The binder covered a largely hydrophobic patch of helices and adjoining loops on a DUF2087 domain-containing protein from a Bacteroidota bacterium, with charged residues around its rim. The binder was a nanobody, numbered here sequentially along its chain. All structures and binding effects below were computed, and none was measured.

Target sequence: MTWEALLEKIEKRFGTSPSEEALLFLIGLNELGGWPAGEERQVKADLIRLGTAVLLCRAGYLERTGTDAEGWPVYERRAPLPPWPAAQQRRFLREAILSYFAEIGEL

Starting nanobody: QVQLQESGGGLVQPGGSLRLSCAASGSDVSRYIVGWYRQAPGKQREPVAISILGGKTLYAEPVKGRFTISRDNAQNKVYLQMNSLKPEDTAVYYCWLISLSNLGSSWGQGTQVTVSS

This is the structural model for those sequences.
Amino acid sequence: MTWEALLEKIEKRFGTSPSEEALLFLIGLNELGGWPAGEERQVKADLIRLGTAVLLCRAGYLERTGTDAEGWPVYERRAPLPPWPAAQQRRFLREAILSYFAEIGEL
Amino acid sequence: QVQLQESGGGLVQPGGSLRLSCAASGSDVSRYIVGWYRQAPGKQREPVAISILGGKTLYAEPVKGRFTISRDNAQNKVYLQMNSLKPEDTAVYYCWLISLSNLGSSWGQGTQVTVSS
């Protein structure tokens, strides 16, 4: 599945083209399995952060080590991130997002 | 720039039912994650029910089995069916949505629900 095909699939279903940040948010929401209590803006930021952590974990840079008292996954660094130029970081992120949605077969 | 207007609140006896309605204008509700929050006097807003992508619904624990969120895309509305109401359900209920394009939120003005003998 290409990046454009993913965006087109989501746009046909929901009538909008999601930002990369929105895709990270959706990954975080899918992995958490619920909408947590708290300030709405902070919850959105935390879900984006979770989505990013999920992808970094799948790529070998983070390791999930547990769950905190509020039900959030806890991650620790397993390997340092390469000092990539911004364009390579975006390519990495897009490929990680594509791999995630291809594996779960949904959205 | 989507606008939200809630209706259907009121005074009801314990054990009763109410159906809240949220009319959306300016965009289609099908494009959004939508939900309901409530705020009791002196408390922070708390999530009640959320309808996410793929039709999945999530409910706060105190309302599970009693409240149902639904959508009517043809009328561009979101509903909250509230059954077996209790005094602790007394609050202002807000319709709410999140855009997938920028994760921005829009809120309605709220509708009062009072559950009292």

At the start, CDR1 lay by target F14 and G15, and CDR2 stretched from F14 across L26 and L29 to W35. CDR3 covered the helical surface around target A22, F25 and K44, while framework residues met W35 and E40.

Round 1 changed I to D at position 98 and L to F at position 100, both in CDR3. I98 had rested against target W35 and K44, and L100 against L26. The result was a large predicted loss, with no reliable placement of the nanobody. A charge in hydrophobic surroundings or an oversized ring could each have been responsible.

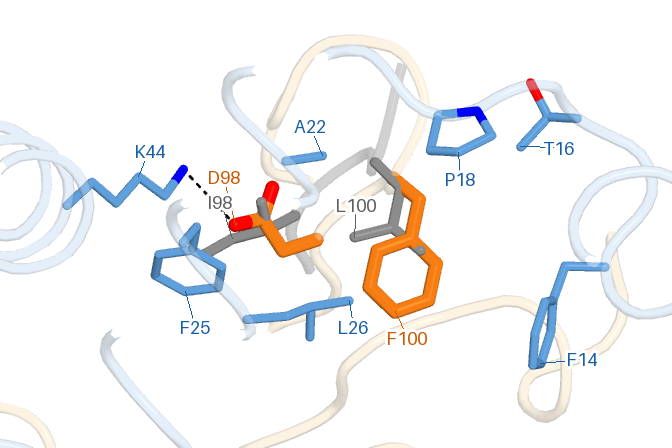
I to D at position 98 and L to F at position 100 near target F25, L26 and K44, with old side chains gray, new ones orange and target residues blue. The close-ups each come from a single predicted structure, whose polar contacts are dashed; the text goes by what most predictions agree on, which may be fewer bonds.

Round 2 changed S to W at position 30 in CDR1, where serine had only grazed target F14. Predicted binding stayed about the same, and the change was not kept. The tryptophan lay over target R13, F14 and G15, but covering this edge apparently added little.

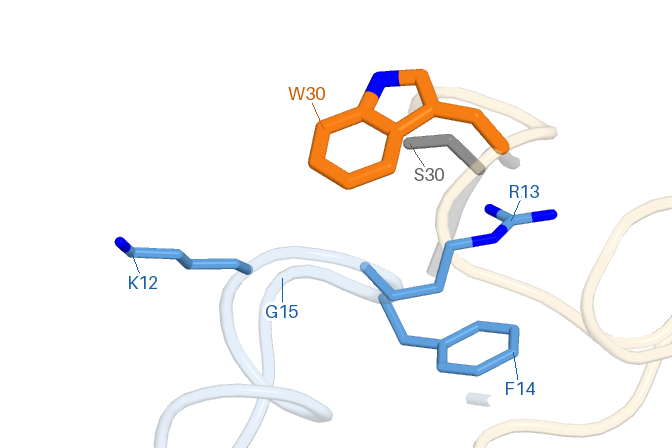
S to W at position 30, beside target R13, F14 and G15.

Round 3 combined I to V at position 33, L to K at position 100 and S to I at position 101. I33 in CDR1 had touched target F25, L100 had touched L26, and S101 had skimmed the loop around S17. Predicted binding was weaker. The I101 backbone hydrogen-bonded to target S19, but V33 and K100 made only faint contact, suggesting a cost in hydrophobic packing.

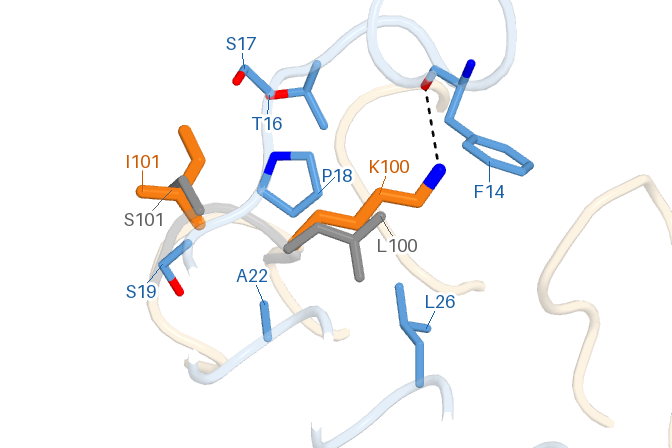
L to K at position 100 and S to I at position 101, with target P18, S19 and L26.

Round 4 tried L to W at position 53, L to N at position 100 and S to R at position 105. Both leucines had contacted target L26, L53 in CDR2 also met F14, and S105 in CDR3 had hydrogen-bonded to E40 and K44. By the model, this variant was much less likely to bind. No dependable complex emerged, so the effects of added bulk and added polarity could not be separated.

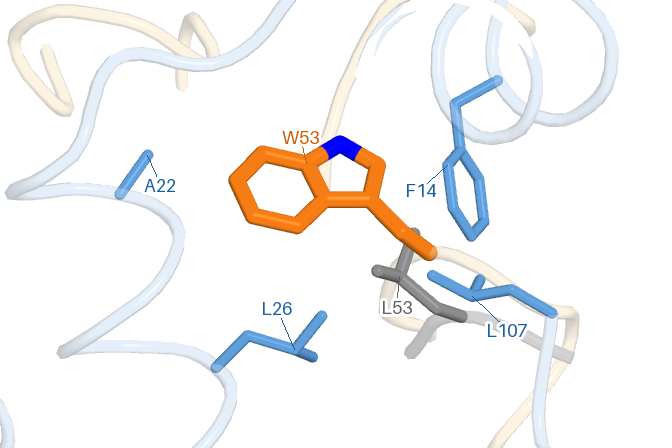
L to W at position 53, near target F14, L26 and L107.

In round 5, L to I at position 100 reshaped the side chain that met target L26. Expected affinity was essentially unchanged, and leucine stayed. I100 leaned toward target T16 and P18 and formed a backbone hydrogen bond with S19. The site seemed to accept another aliphatic residue of equal size.

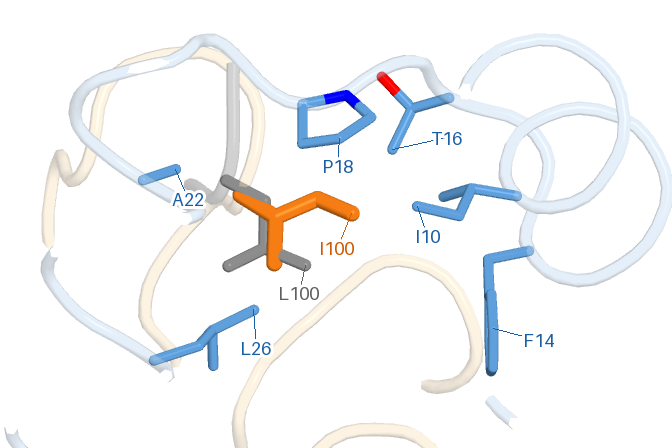
L to I at position 100, among target T16, P18 and L26.

Round 6 changed D to I at position 28 and V to M at position 34, two CDR1 residues without lasting target contact. There was neither a predicted gain nor a loss, and the pair was set aside. The new residues also stayed clear of the target, which probably explained the indifference.

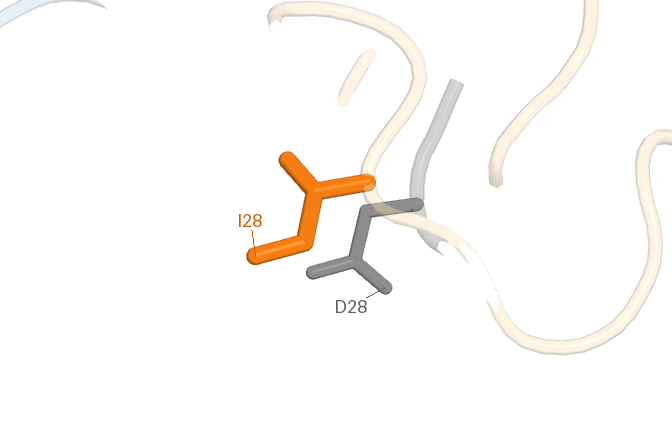
D to I at position 28, with no target residue near enough to show.

Round 7 replaced three leucines: L to V at position 53, L to G at position 100 and L to D at position 103. The first two had shared target L26, while L103 in CDR3 had nestled among E21, A22, F25 and I48, its backbone bonded to K44. The changes were predicted to destabilize the complex severely, and no credible binding arrangement was found. Removing so much nonpolar surface was the likely cause.

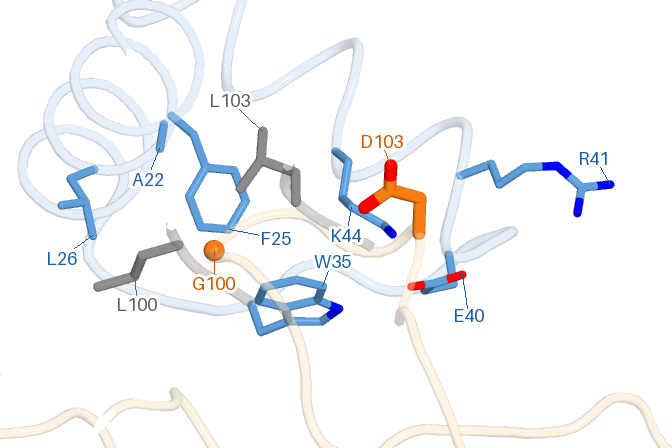
L to G at position 100 and L to D at position 103, overlaid on the earlier pose near target A22, F25, L26 and K44.

Round 8 changed R to G at position 31, removing a CDR1 side chain that had lain along target F14 and G15. Predicted binding held level, so the starting design remained the running best. G31 made a backbone hydrogen bond with target F14, which may have offset the missing side chain.

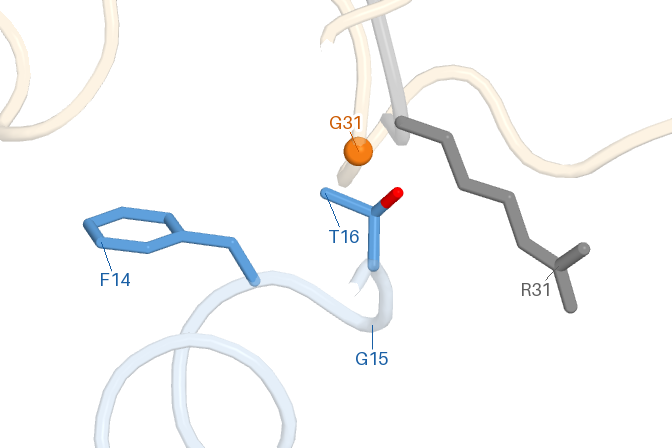
R to G at position 31, next to target F14, G15 and T16.

Round 9 changed only L to D at position 100, the neighbor of target L26. This was expected to reduce affinity sharply, and the nanobody could not be placed with confidence. Since isoleucine had been tolerated, the likely problem was a carboxylate giving up water to enter a nonpolar site with no compensating charge.

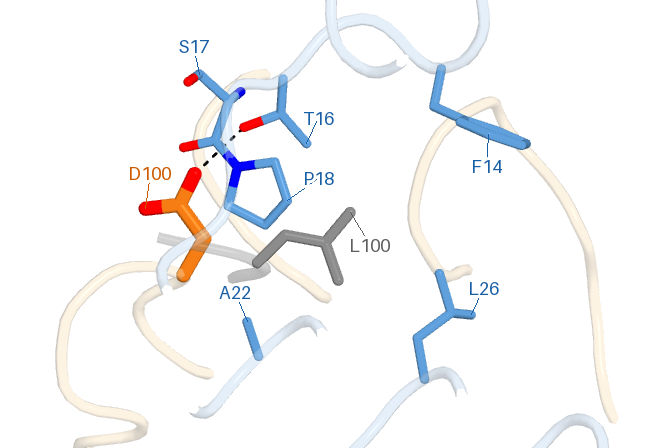
L to D at position 100, facing target P18, A22 and L26.

Round 10 brought L to M at position 58, L to H at position 103 and S to D at position 105. L58 in CDR2 had touched target G34, L103 had filled the site by F25 and I48, and S105 had bonded to E40 and K44. Predicted binding was far weaker. The nanobody shifted, M58 met target G33, and H103 had no stable contact. A salt bridge from D105 to target K44 apparently could not make up for the vacated leucine site.

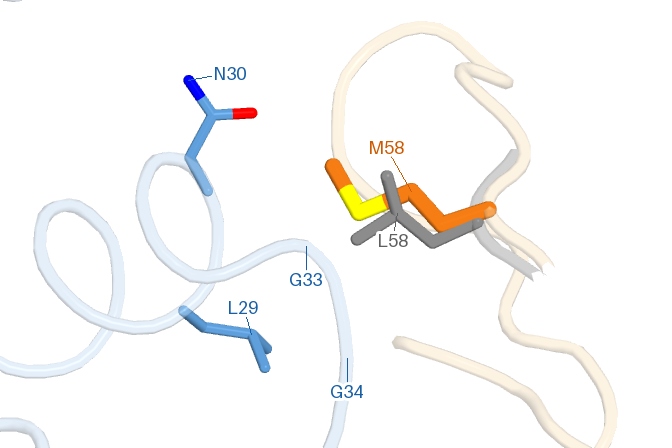
L to M at position 58 near target G33 and G34, with the old binder superposed on the new pose.

Round 11 joined L to T at position 100, S to L at position 101 and S to D at position 105. The old residues had, respectively, contacted target L26, brushed the S17 loop, and bonded to E40 and K44. A large predicted loss followed. T100 met target T16 and P18, the L101 backbone bonded to S19, and D105 again paired with K44. Repulsion from target E40 may have outweighed that pairing, though the other changes could also have contributed.

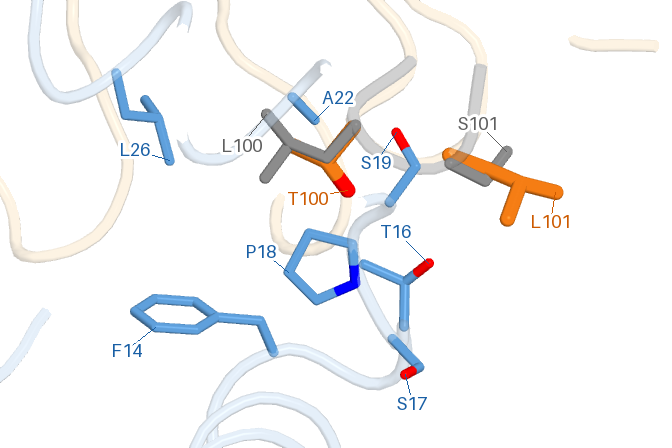
L to T at position 100 and S to L at position 101, along target T16, P18 and S19.

Round 12 changed G to F at position 54, S to Y at position 101 and L to T at position 103. G54 had been in glancing contact with target R13 and F14, and S101 with the S17 loop, while L103 had sat against A22, F25 and I48. The model rated binding much less likely and gave no trustworthy pose. Crowding by the rings and loss of the leucine were both plausible causes.

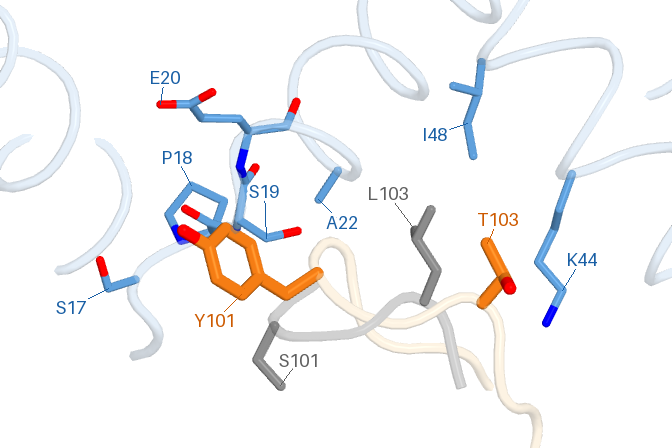
S to Y at position 101 and L to T at position 103, overlaid on the earlier pose near target S19, A22 and I48.

Round 13 changed S to A at position 105, deleting the hydroxyl at a residue bonded to target E40 and K44. The predicted stability of the complex hardly moved, and serine was retained. A105 only brushed target E40, so those hydrogen bonds seemed to be worth little, perhaps because water could replace them.

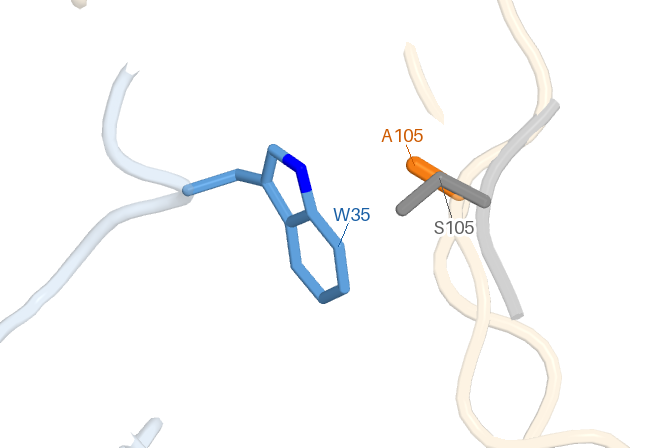
S to A at position 105 near target W35, with the old binder superposed on the new pose.

Round 14 changed I to L at position 98, which had contacted target W35 and K44. Predicted binding was stronger, and this variant became the running best. L98 kept target K44 and reached F25, while binder I33 lost its contact with that ring. Moving the side-chain branch one carbon outward probably gave a better fit against the helix.

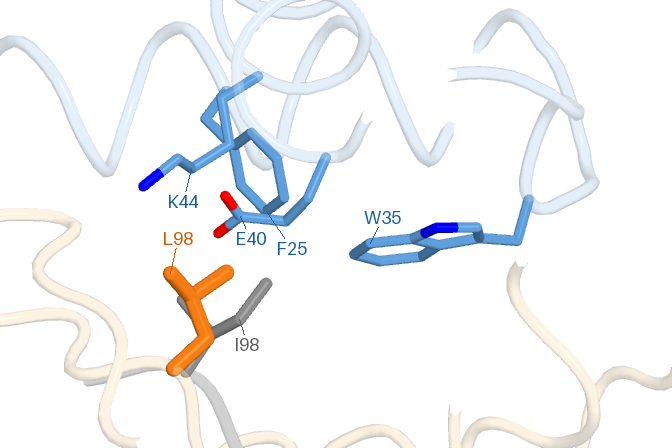
I to L at position 98, among target F25, W35 and K44.

Round 15 made three changes to that design: L to M at position 53, L to W at position 58 and L to N at position 98. L53 had touched target F14, L58 had touched G34 and W35, and L98 had touched F25 and K44. The set was predicted to destabilize the complex greatly. M53 and W58 preserved the earlier contacts, whereas N98 hydrogen-bonded to target K44 and gave up F25. That made the polar residue at 98 the leading suspect, although it was not tested alone.

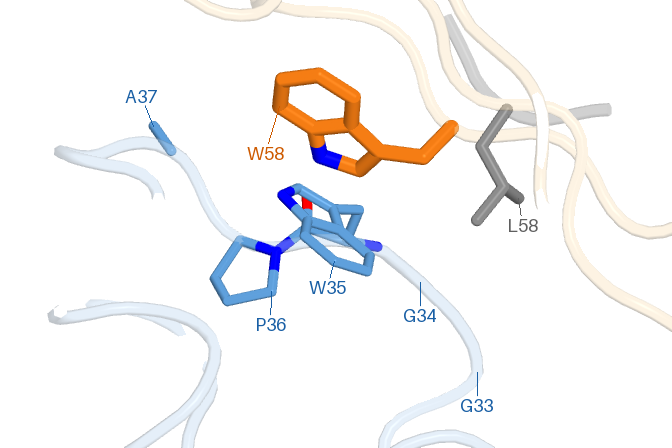
L to W at position 58, beside target G34, W35 and P36.

Round 16 paired R to G at position 31 with L to F at position 58. R31 had touched and hydrogen-bonded to target G15, and L58 had rested on G34 and W35. The pair gave a predicted gain and was carried forward. F58 added target L29 to the leucine's contacts, while G31 only skimmed F14 and T16. The glycine alone had been neutral in the starting design, so the ring spanning helix and loop was the likelier contributor.

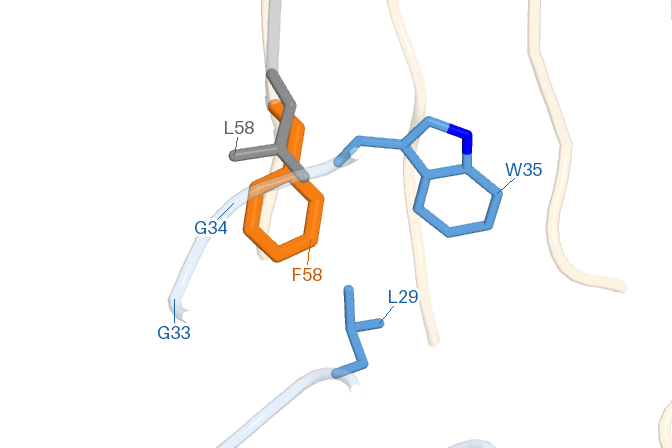
L to F at position 58, with target L29, G33, G34 and W35.

Round 17 changed S to R at position 30, I to L at position 52 and K to R at position 56. S30 had grazed target F14, I52 had contacted L29, and K56 had lacked a steady partner. Together they were expected to enhance affinity, and all three entered the running best. R30 lay against target F14, and in CDR2, L52 reached both L29 and L107 while R56 hydrogen-bonded to target N30. Each plausibly extended the interface, but their shares could not be separated.

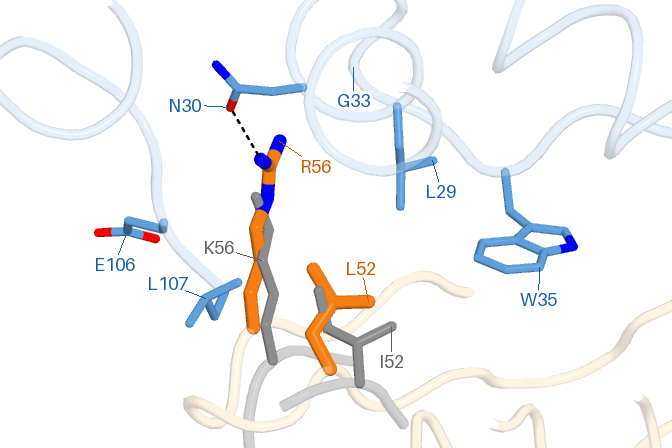
I to L at position 52 and K to R at position 56, near target L29, N30 and L107.

Round 18 tried L to S at position 53, L to Y at position 100 and S to V at position 101. L53 had met target F14, and S101 had brushed S17 and S19. L100 by now sat among target P18, A22 and L26, with a backbone bond to S19. Predicted binding weakened. S53 still touched target F14 and the V101 backbone bonded to S19, while Y100 met T16, P18 and L26 but not A22. Thinner cover of F14 or a poorer fit of the tyrosine may have been responsible.

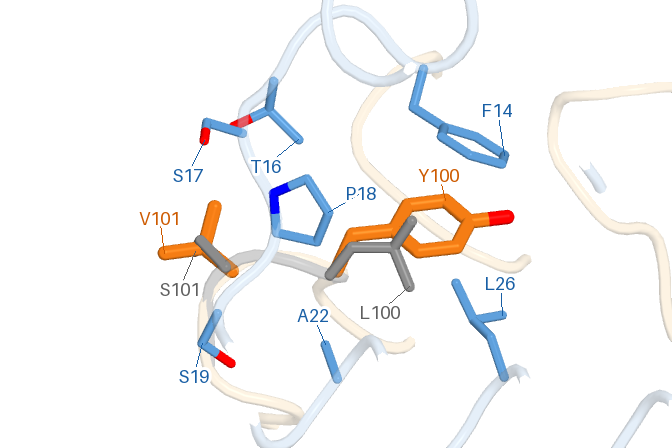
L to Y at position 100 and S to V at position 101, by target P18, S19, A22 and L26.

Round 19 combined two reversions, R to S at position 30 and G to R at position 31, with L to P at position 100. R30 and G31 had both engaged target F14, and L100 had contacted P18, A22 and L26. The outcome was a predicted loss. S30 only grazed target F14, R31 returned to G15, and P100 kept P18 and the S19 bond but not A22 or L26. Binder L52 also lost target L29, and F58 lost W35, suggesting looser packing in several places.

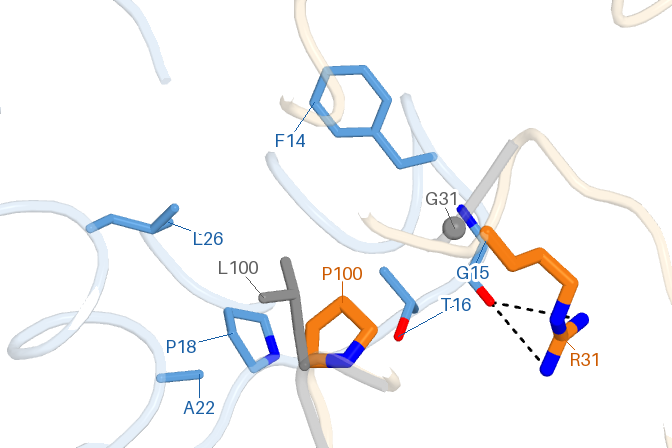
G to R at position 31 and L to P at position 100, with target F14, G15, P18 and L26.

The round 17 design was the best overall, with a confidently modelled interface and much stronger predicted binding than the start. Its new residues were R30, G31, L52, R56, F58 and L98.

Final nanobody: QVQLQESGGGLVQPGGSLRLSCAASGSDVRGYIVGWYRQAPGKQREPVAISLLGGRTFYAEPVKGRFTISRDNAQNKVYLQMNSLKPEDTAVYYCWLLSLSNLGSSWGQGTQVTVSS

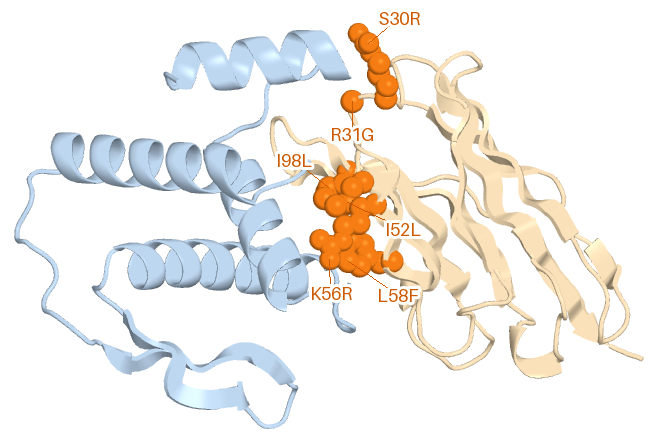
The whole final complex, with the target pale blue, the binder pale orange and side chains differing from the start as orange spheres.

The predictions favored a binder that met this target with well-fitted hydrophobic side chains. In CDR3, that meant leucine at 98 against target F25, leucine or isoleucine at 100 in the site by P18 and L26, and leucine at 103 among E21, A22, F25 and I48. In CDR2, they favored leucine at 52 against target L29 and L107, leucine at 53 on F14, and phenylalanine at 58 between L29 and the W35 loop. Binder P47, I50 and W96 also covered target W35 but were never varied. At the rim, arginines at 30 and 56 accompanied a predicted gain, while the side chain at 31 and the hydroxyl at 105 appeared dispensable.

The predictions disfavored charged or polar replacements at 98, 100 and 103, although only aspartate at 100 was tested alone. Every variant that replaced L53 or put a charge at 105 also fared worse, always alongside other changes. Overall, they favored preserving the CDR3 leucines and refining the shape of the hydrophobic contacts over trading them for a new hydrogen bond or salt bridge.